Minibinder designs against an RsiG-like domain-containing protein

The target was an RsiG-like domain-containing protein from an Actinomycetes bacterium.

Target sequence: MPAPDGEAMTGVARFSRTRQVLEPAFLEGISDLSLEEVRRRRAMALAEREFLSFLRRLVQVRRDALTAESQRRATGSAPPPLLEELQRVLSQGPPRARVRGEAVRVVLPAEDVEEAERRADEMVGRLIVDDPRALEDEHLAEAIEVLARGEREVSGDRSAVMRVHDSLQDELKHRYREDPSRALS

Starting binder sequence: QSEEEERYKELIKALRRLIKRLPPEDEDEREVLADVIRDVIKELREKGLYEVFEDIEEEEEEE

Here is the predicted structure of the unmutated complex.
């Protein structure tokens, strides 16, 4: 007997949440959902967007570090250590999801930070190294290209999650415009 | 038309009052209400109802 979505289970925790938010079923029947359920789904989409933003930043930092090493080999300049750059990014956390006129930092849960680190590591796989100088030229170029592809994929997923968030936001705005007192319920 | 203007004023007043009444932890809901207000103000500008907009700003400054 085949398991439902059996193949999807092998990347389970992160793949499942991103998949769940992006499934058409996530927005189906939105006008019939309770107000509480619309709010919950909006919060889930927002949390996923923030996670993908952080993952993208980690991928960008790694790509930049590898690119700097590649440029060093052509010019002789010394890049900053990759580990120090990653630690800096991790200590800063993601930018606030609501950037319209007010900047408030959103702190990702520790499990999301750990998952983003794991996903970024998985992108490079056997090419993962603490020091980019350890990679031979061919492998360095391959790692840069793998990260470039990964960054594009994360950006695409983030854009799609943003559209889901915007749909849920629009439904809330519609309901509150019809009856503002609903915001207190 | 006068009815329409009064409806806009009542809607924005209700939204602002509710924003002030929201519990501190409802920051996300406060943002949604603020977005509704911004949309309404945009509609007022598109319809040329600047007097309604001016009245709303005067009330906001008093608070």
């Amino acid at each position: 007997m085949p398991a439902p979505d059996g193949e999807a289970m092998t990347g389970v925790a992160r793949f499942s949440r991103t998949r769940q938010v992006l499934e058409p079923a996530f927005l189906e029947g939105i006008s019939d959902l309770s107000l509480e359920e619309v709010r919950r789904r909006r919060a889930m989409a927002l949390a996923e967007r923030e996670f993908l933003s952080f993952l993208r930043r980690l991928v960008q930092v790694r790509r930049d570090a590898l690119t700097a090493e590649s440029q060093r080999r052509a010019t002789g300049s010394a890049p900053p250590p990759l580990l120090e750059e990653l630690q800096r990014v991790l200590s800063q956390g993601p930018p606030r999801a609501r950037v319209r006129g007010e900047a408030v930092r959103v702190v990702l849960p520790a499990e999301d930070v750990e998952e983003a680190e794991r996903r970024a590591d998985e992108m490079v796989g056997r090419l993962i190294v603490d020091d980019p100088r350890a990679l031979e030229d061919e492998h360095l170029a391959e790692a840069i290209e793998v990260l470039a592809r990964g960054e594009r994929e994360v950006s695409g997923d983030r854009s799609a999650v943003m559209r889901v968030h915007d749909s849920l936001q629009d439904e809330l705005k519609h309901r509150y415009r019809e009856d503002p007192s609903r915001a207190l319920s | 038309q006068s009815e329409e203007e009064e409806r806009y004023k009542e809607l924005i007043k209700a939204l602002r009052r509710l924003i002030k009444r929201l519990p501190p932890e409802d920051e996300d809901e406060r943002e949604v209400l603020a977005d509704v207000i911004r949309d309404v103000i945009k509609e007022l500008r598109e319809k040329g109802l600047y007097e309604v907009f001016e009245d709303i700003e005067e009330e906001e400054e008093e608070e």

All structures and shifts in binding described here were computed, not measured.

The first design changed the starting binder with R21V, D35L and D39E, and its predicted binding worsened sharply. No reliable pose emerged. On the binder's second helix, D35 had hydrogen-bonded to target Q169 and D39 had formed a salt bridge with target K173, while R21 on the first helix had only grazed target L184. Leucine cannot make that hydrogen bond, a possible cause of the loss. The starting binder remained the running best.

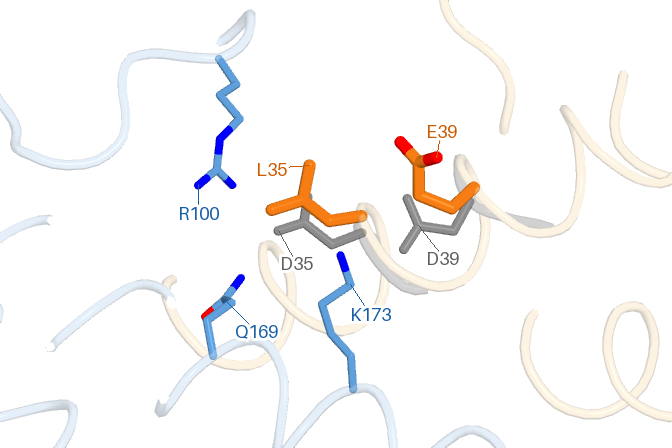
D35L and D39E laid onto the earlier pose near target R100, Q169 and K173, with old side chains gray, new ones orange and target residues blue. These views use one predicted model apiece and draw its polar contacts as dashes; the text goes by what most predictions agree on, which may be fewer bonds.

The variant with E27D, E29M and E43Q was predicted to bind more weakly than the running best. Its placement was uncertain. Binder E29 had paired with target R39 and hydrogen-bonded to target Y176, and binder E43 had paired with target R177, whereas E27 had only brushed target R98. Neutralizing acids that faced arginines probably cost more than shortening E27.

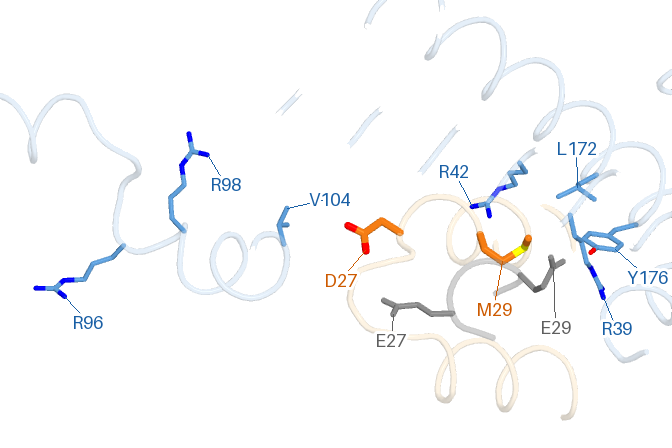
E29M and E27D, with target residues including R39, R98 and Y176.

Q1M with V32I was likely an improvement, and the design became the running best. Position 1 had no lasting target contact in either form. V32, on the second helix, had sat against target Q169, L172, K173 and Y176, and isoleucine kept these while also reaching target R42. Its extra carbon may have filled the site better, although it was not tested apart from Q1M.

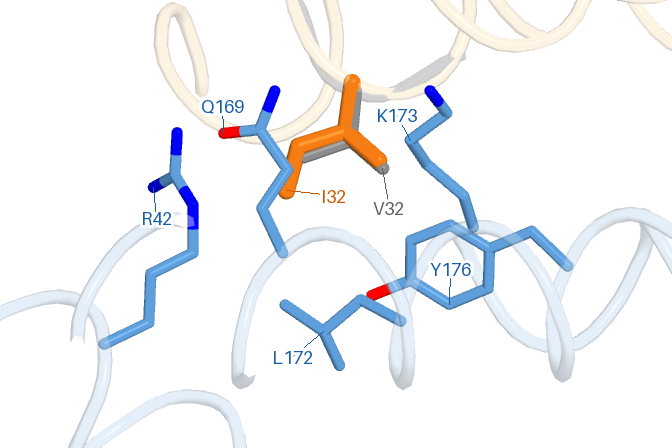
V32I among target R42, Q169, L172, K173 and Y176.

Due to I32E and E43Y, the modelled interaction was badly undermined. The binder could not be placed with confidence. Glutamate brought a charge to where I32 had lain against target L172 and Y176, and tyrosine removed the acid that had paired with target R177. Either could explain the loss.

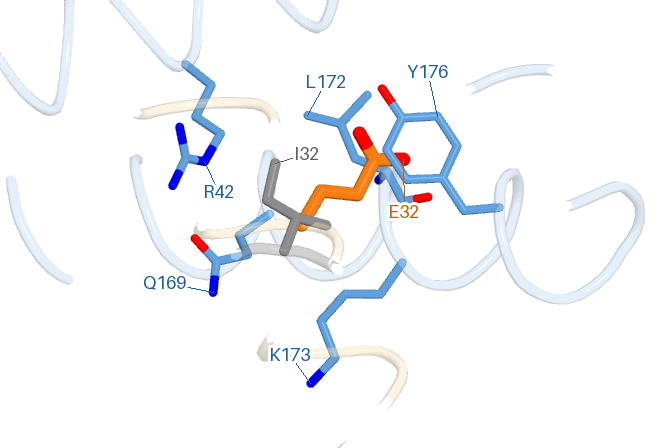
I32E laid onto the earlier pose among target R42, Q169, L172, K173 and Y176.

Together, L15E, E29Q and I32V amounted to a downgrade in predicted binding. Binder Q29 kept the hydrogen bond to target Y176 but, being neutral, lost the salt bridge with target R39. V32 no longer reached target R42 or Q169, and E15 put a charge against target P180, where leucine had offered a nonpolar surface. Binder D28 also lost its pairing with R42, and L18 its contact with target S181.

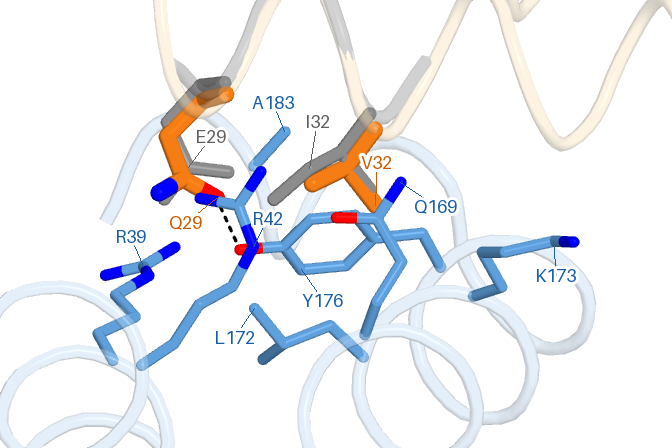
I32V and E29Q, with target residues including R39, R42, L172 and Y176.

R21I, I32L and D39S, compared with the running best, produced looser predicted binding. The pose shifted. Binder I21 settled against target L184 and the first helix gained other contacts, but L32 fell short of target R42, S39 gave up the salt bridge with target K173, and D28 parted from R42. The added nonpolar contact apparently did not make up for the lost charge pairs.

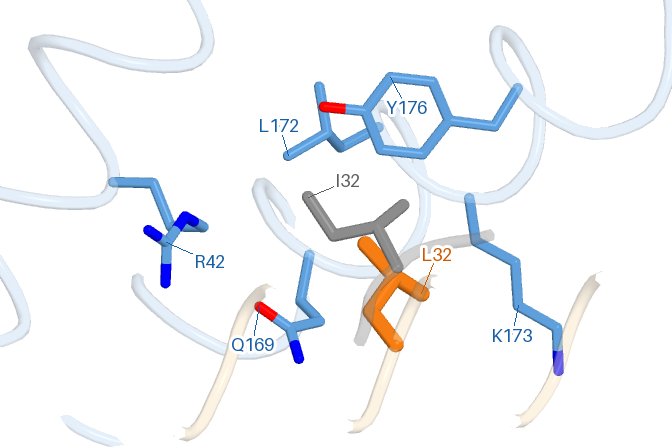
I32L among target R42, Q169, L172, K173 and Y176.

With L18I, D35S and D39V in the binder, computed binding deteriorated greatly. There was no dependable pose. L18, on the first helix, had rested on target P180, S181 and L184, and D35 and D39 had both paired with target K173. Leaving that lysine without either acid was a plausible cause, though the altered branching at position 18 may have contributed.

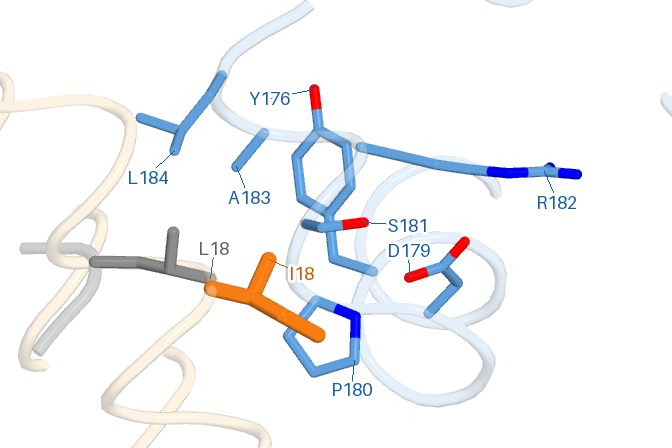
L18I laid onto the earlier pose near target P180, S181 and L184.

For the design carrying R30K, E31N and D35E, expected binding was stronger than that of the running best, which it replaced. Binder positions 30 and 31 had no lasting target contact before or after. E35 kept aspartate's hydrogen bond to target Q169 and salt bridge with target K173, while binder L18 slipped off target S181. The longer acid may have reached its partners more comfortably, but the contacts did not explain the gain.

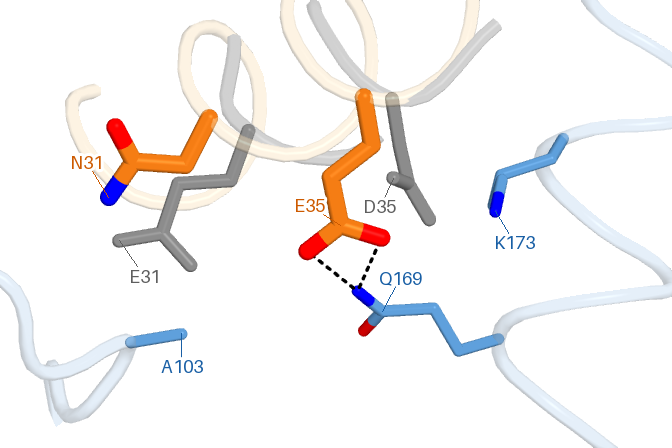
D35E and E31N, with target A103, Q169 and K173.

A14W, D28E and D39E were likely a setback. Binder W14 lay against target P180 as alanine had, finding no new partner for its bulk. E28 still paired with target R42, and E39 still paired with target K173 while also leaning on it. With these contacts preserved, the reason was unclear, but lengthening an acid was evidently no general recipe.

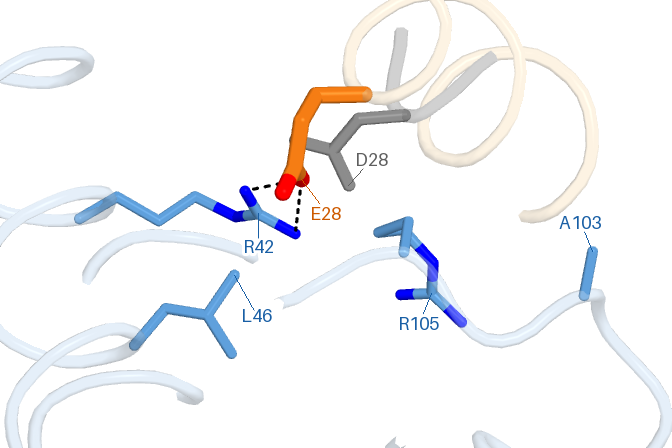
D28E, with target R42, L46, A103 and R105.

With L18Y, L22F and D26V, the predicted interaction was severely weakened. Yet contacts increased. Binder Y18 added target S181 to P180 and L184, F22 in the loop lay against target A183 and L184, which leucine had only skimmed, and R21 gained contact with L184. V26, like aspartate, stayed clear of the target. The contacts did not account for the loss, though the rings may have crowded this patch.

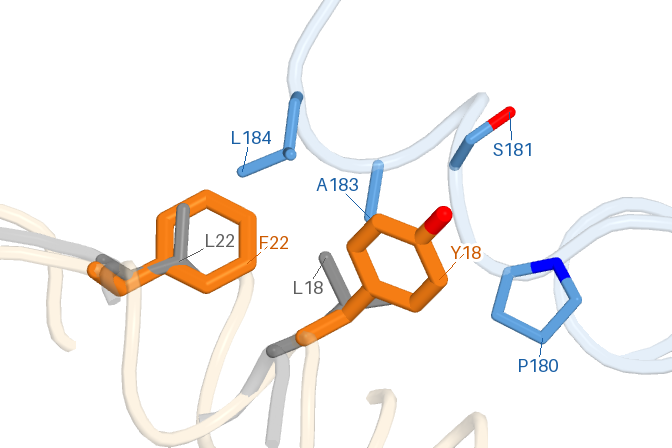
L18Y and L22F, with target P180, S181, A183 and L184.

The combination of D26R, E29M and L33I was a step down in modelled binding. Binder R26 hydrogen-bonded to the backbone of target A183 but brought a positive charge close to target R39. M29 lay against target Y176 and A183, without glutamate's hydrogen bond or its salt bridge with R39, and I33 kept Y176 but lost A183. R39 thus faced a like charge instead of a partner, which probably hurt.

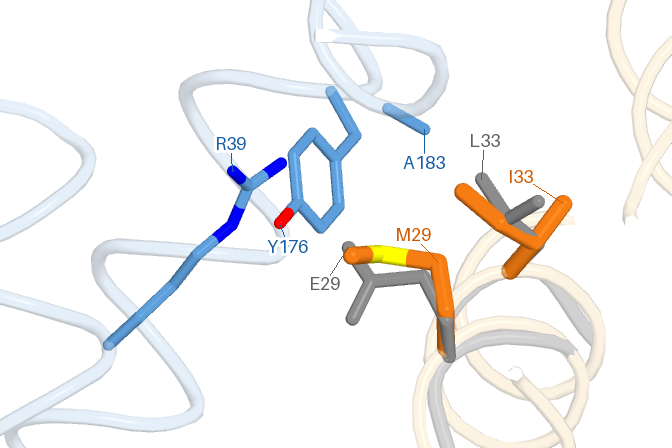
E29M and L33I, with target R39, Y176 and A183.

L11I, E29D and E35D gave much looser predicted binding than the running best. No trustworthy pose was found. Binder L11 had rested on target R177 and P180. D29 kept its charge but may have been too short to reach both target R39 and Y176. Aspartate at position 35 had contacted target Q169 and K173 in earlier designs, so the other changes seemed likelier causes.

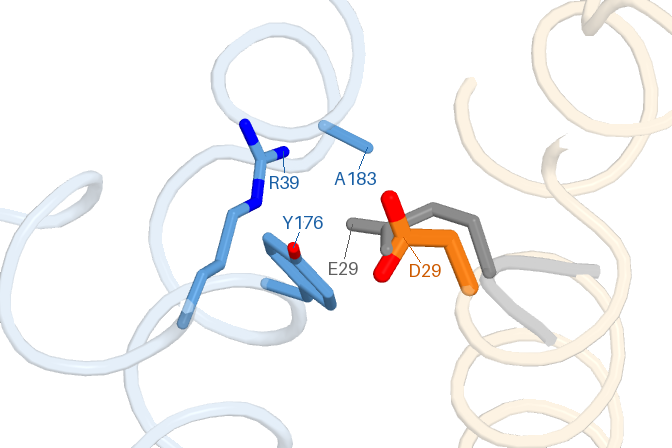
E29D, with target R39, Y176 and A183.

For R21N, D26A and E29H, the computed verdict was that binding worsened. Binder N21 lost a faint contact with target L184, and position 26 remained out of contact. H29 hydrogen-bonded to target R39 but lost the salt bridge and all contact with target Y176, suggesting that a hydrogen bond alone could not stand in for glutamate.

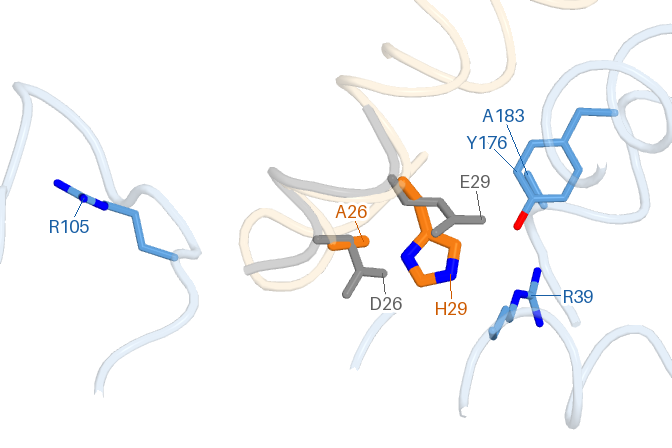
E29H and D26A, with target R39, R105, Y176 and A183.

The variant with D28N and E29M was predicted to bind far more weakly than the running best. Its pose was unreliable. These neighboring acids had paired with target R42 and R39 respectively, and both replacements were neutral. Asparagine kept roughly the shape of aspartate, so the result was consistent with a need for negative charge at this end of the second helix.

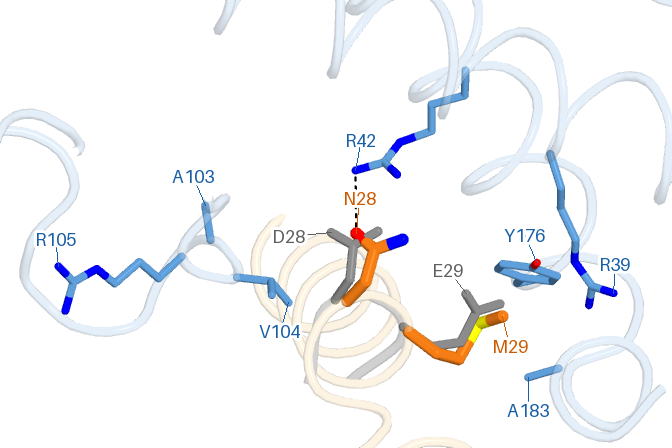
E29M and D28N, with target residues including R39, R42 and Y176.

L18N, E27Y and I32Q were likely a major setback. The binder found no convincing position. E27 had made no lasting target contact, but L18 had lain on target P180 and L184, and I32 in the site around target L172 and Y176. Polar amides probably suited these nonpolar surfaces poorly.

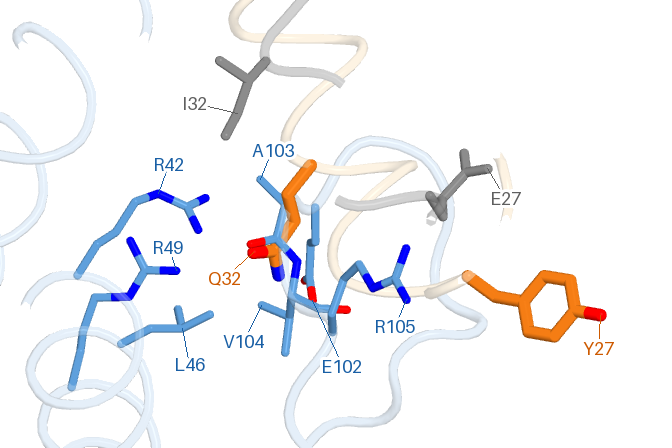
I32Q and E27Y laid onto the earlier pose, with target residues including R42, L46 and R49.

Due to Y8F and A14L, the modelled interaction was weakened. Binder F8 only grazed target R177, as tyrosine had. L14 touched target P180 like the alanine before it, but binder L11 lost its contact with that proline. As with W14, extra bulk found no new partner, and here it may have displaced a neighbor.

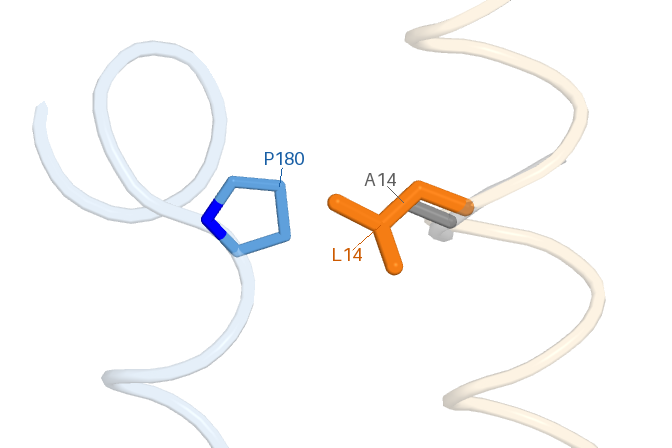
A14L beside target P180.

Taken together, L18A, A34K and I41L were an upgrade to predicted binding, and the design became the running best. Binder A18 kept target P180 but let go of target L184, against which binder R21 now settled. Positions 34 and 41, on the second helix, had no lasting target contact before or after. A smaller residue at 18 may have let the first helix seat better, though the other changes could have acted through the binder's fold.

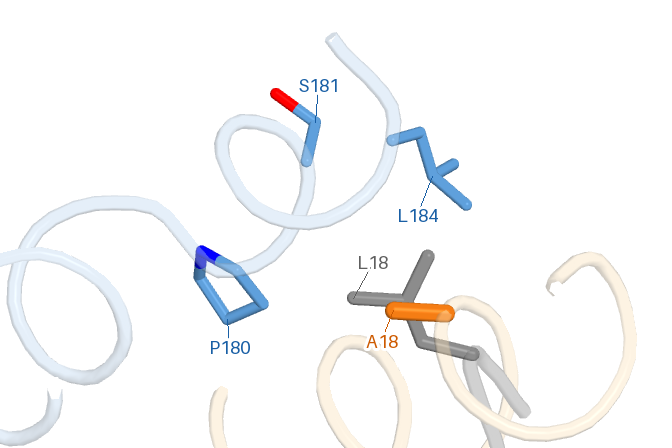
L18A, with target P180, S181 and L184.

L22A, D28P and L33T produced far looser predicted binding than the running best. The pose could not be established. Binder L22 had rested on target L184 and L33 on target Y176 and A183, and smaller replacements probably left gaps. Proline also removed the acid that had paired with target R42 and may have disturbed the second helix.

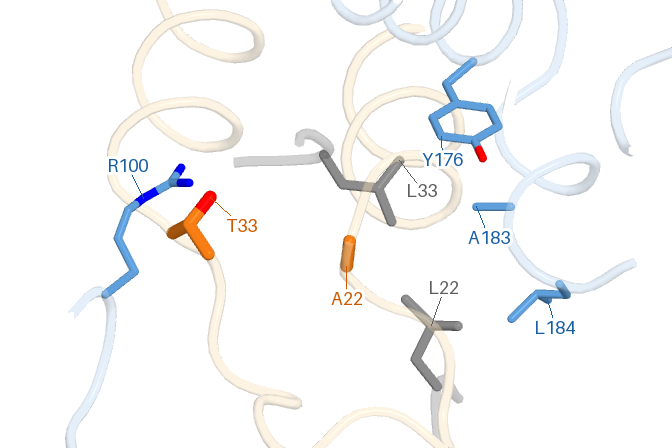
L33T and L22A laid onto the earlier pose, with target R100, Y176, A183 and L184.

The best design overall carried Q1M, L18A, R30K, E31N, V32I, A34K, D35E and I41L. It was predicted to bind far better than the starting binder, with a confidently modelled interface.

Final binder sequence: MSEEEERYKELIKALRRAIKRLPPEDEDEKNILKEVIRDVLKELREKGLYEVFEDIEEEEEEE

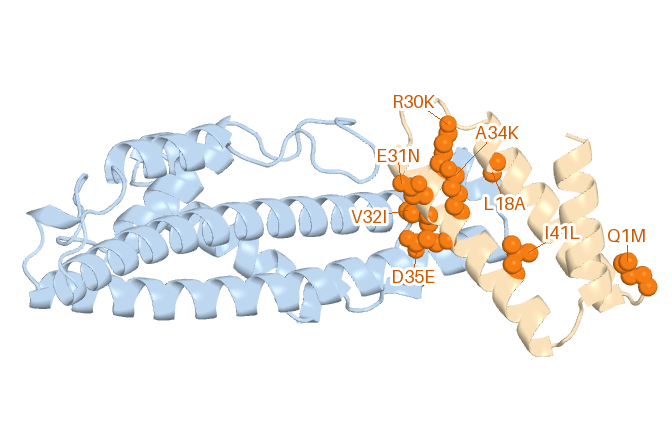
The final complex, with the target pale blue, the binder pale orange and side chains that differ from the start as orange spheres.

The predictions favored a second helix whose acids met the target's positive charges: binder D28 with target R42, E29 with R39 and Y176, E35 with K173 and Q169, D39 with K173, and E43 with R177. Every design that replaced E29 fared worse. Among these acids, they favored nonpolar side chains, with binder I32 against target L172, K173 and Y176, L33 against Y176 and A183, and V36 against K173 and R177.

On the first helix and loop, the predictions favored aliphatic residues around target P180, namely binder L11 and L15 and the small A14 and A18, with R21 and L22 against target L184. They disfavored designs that neutralized the interface acids, made position 32 polar, put a positive charge near target R39, or added bulk at 14, 18 or 22. Since changes always came in groups, these preferences were inferred from combinations.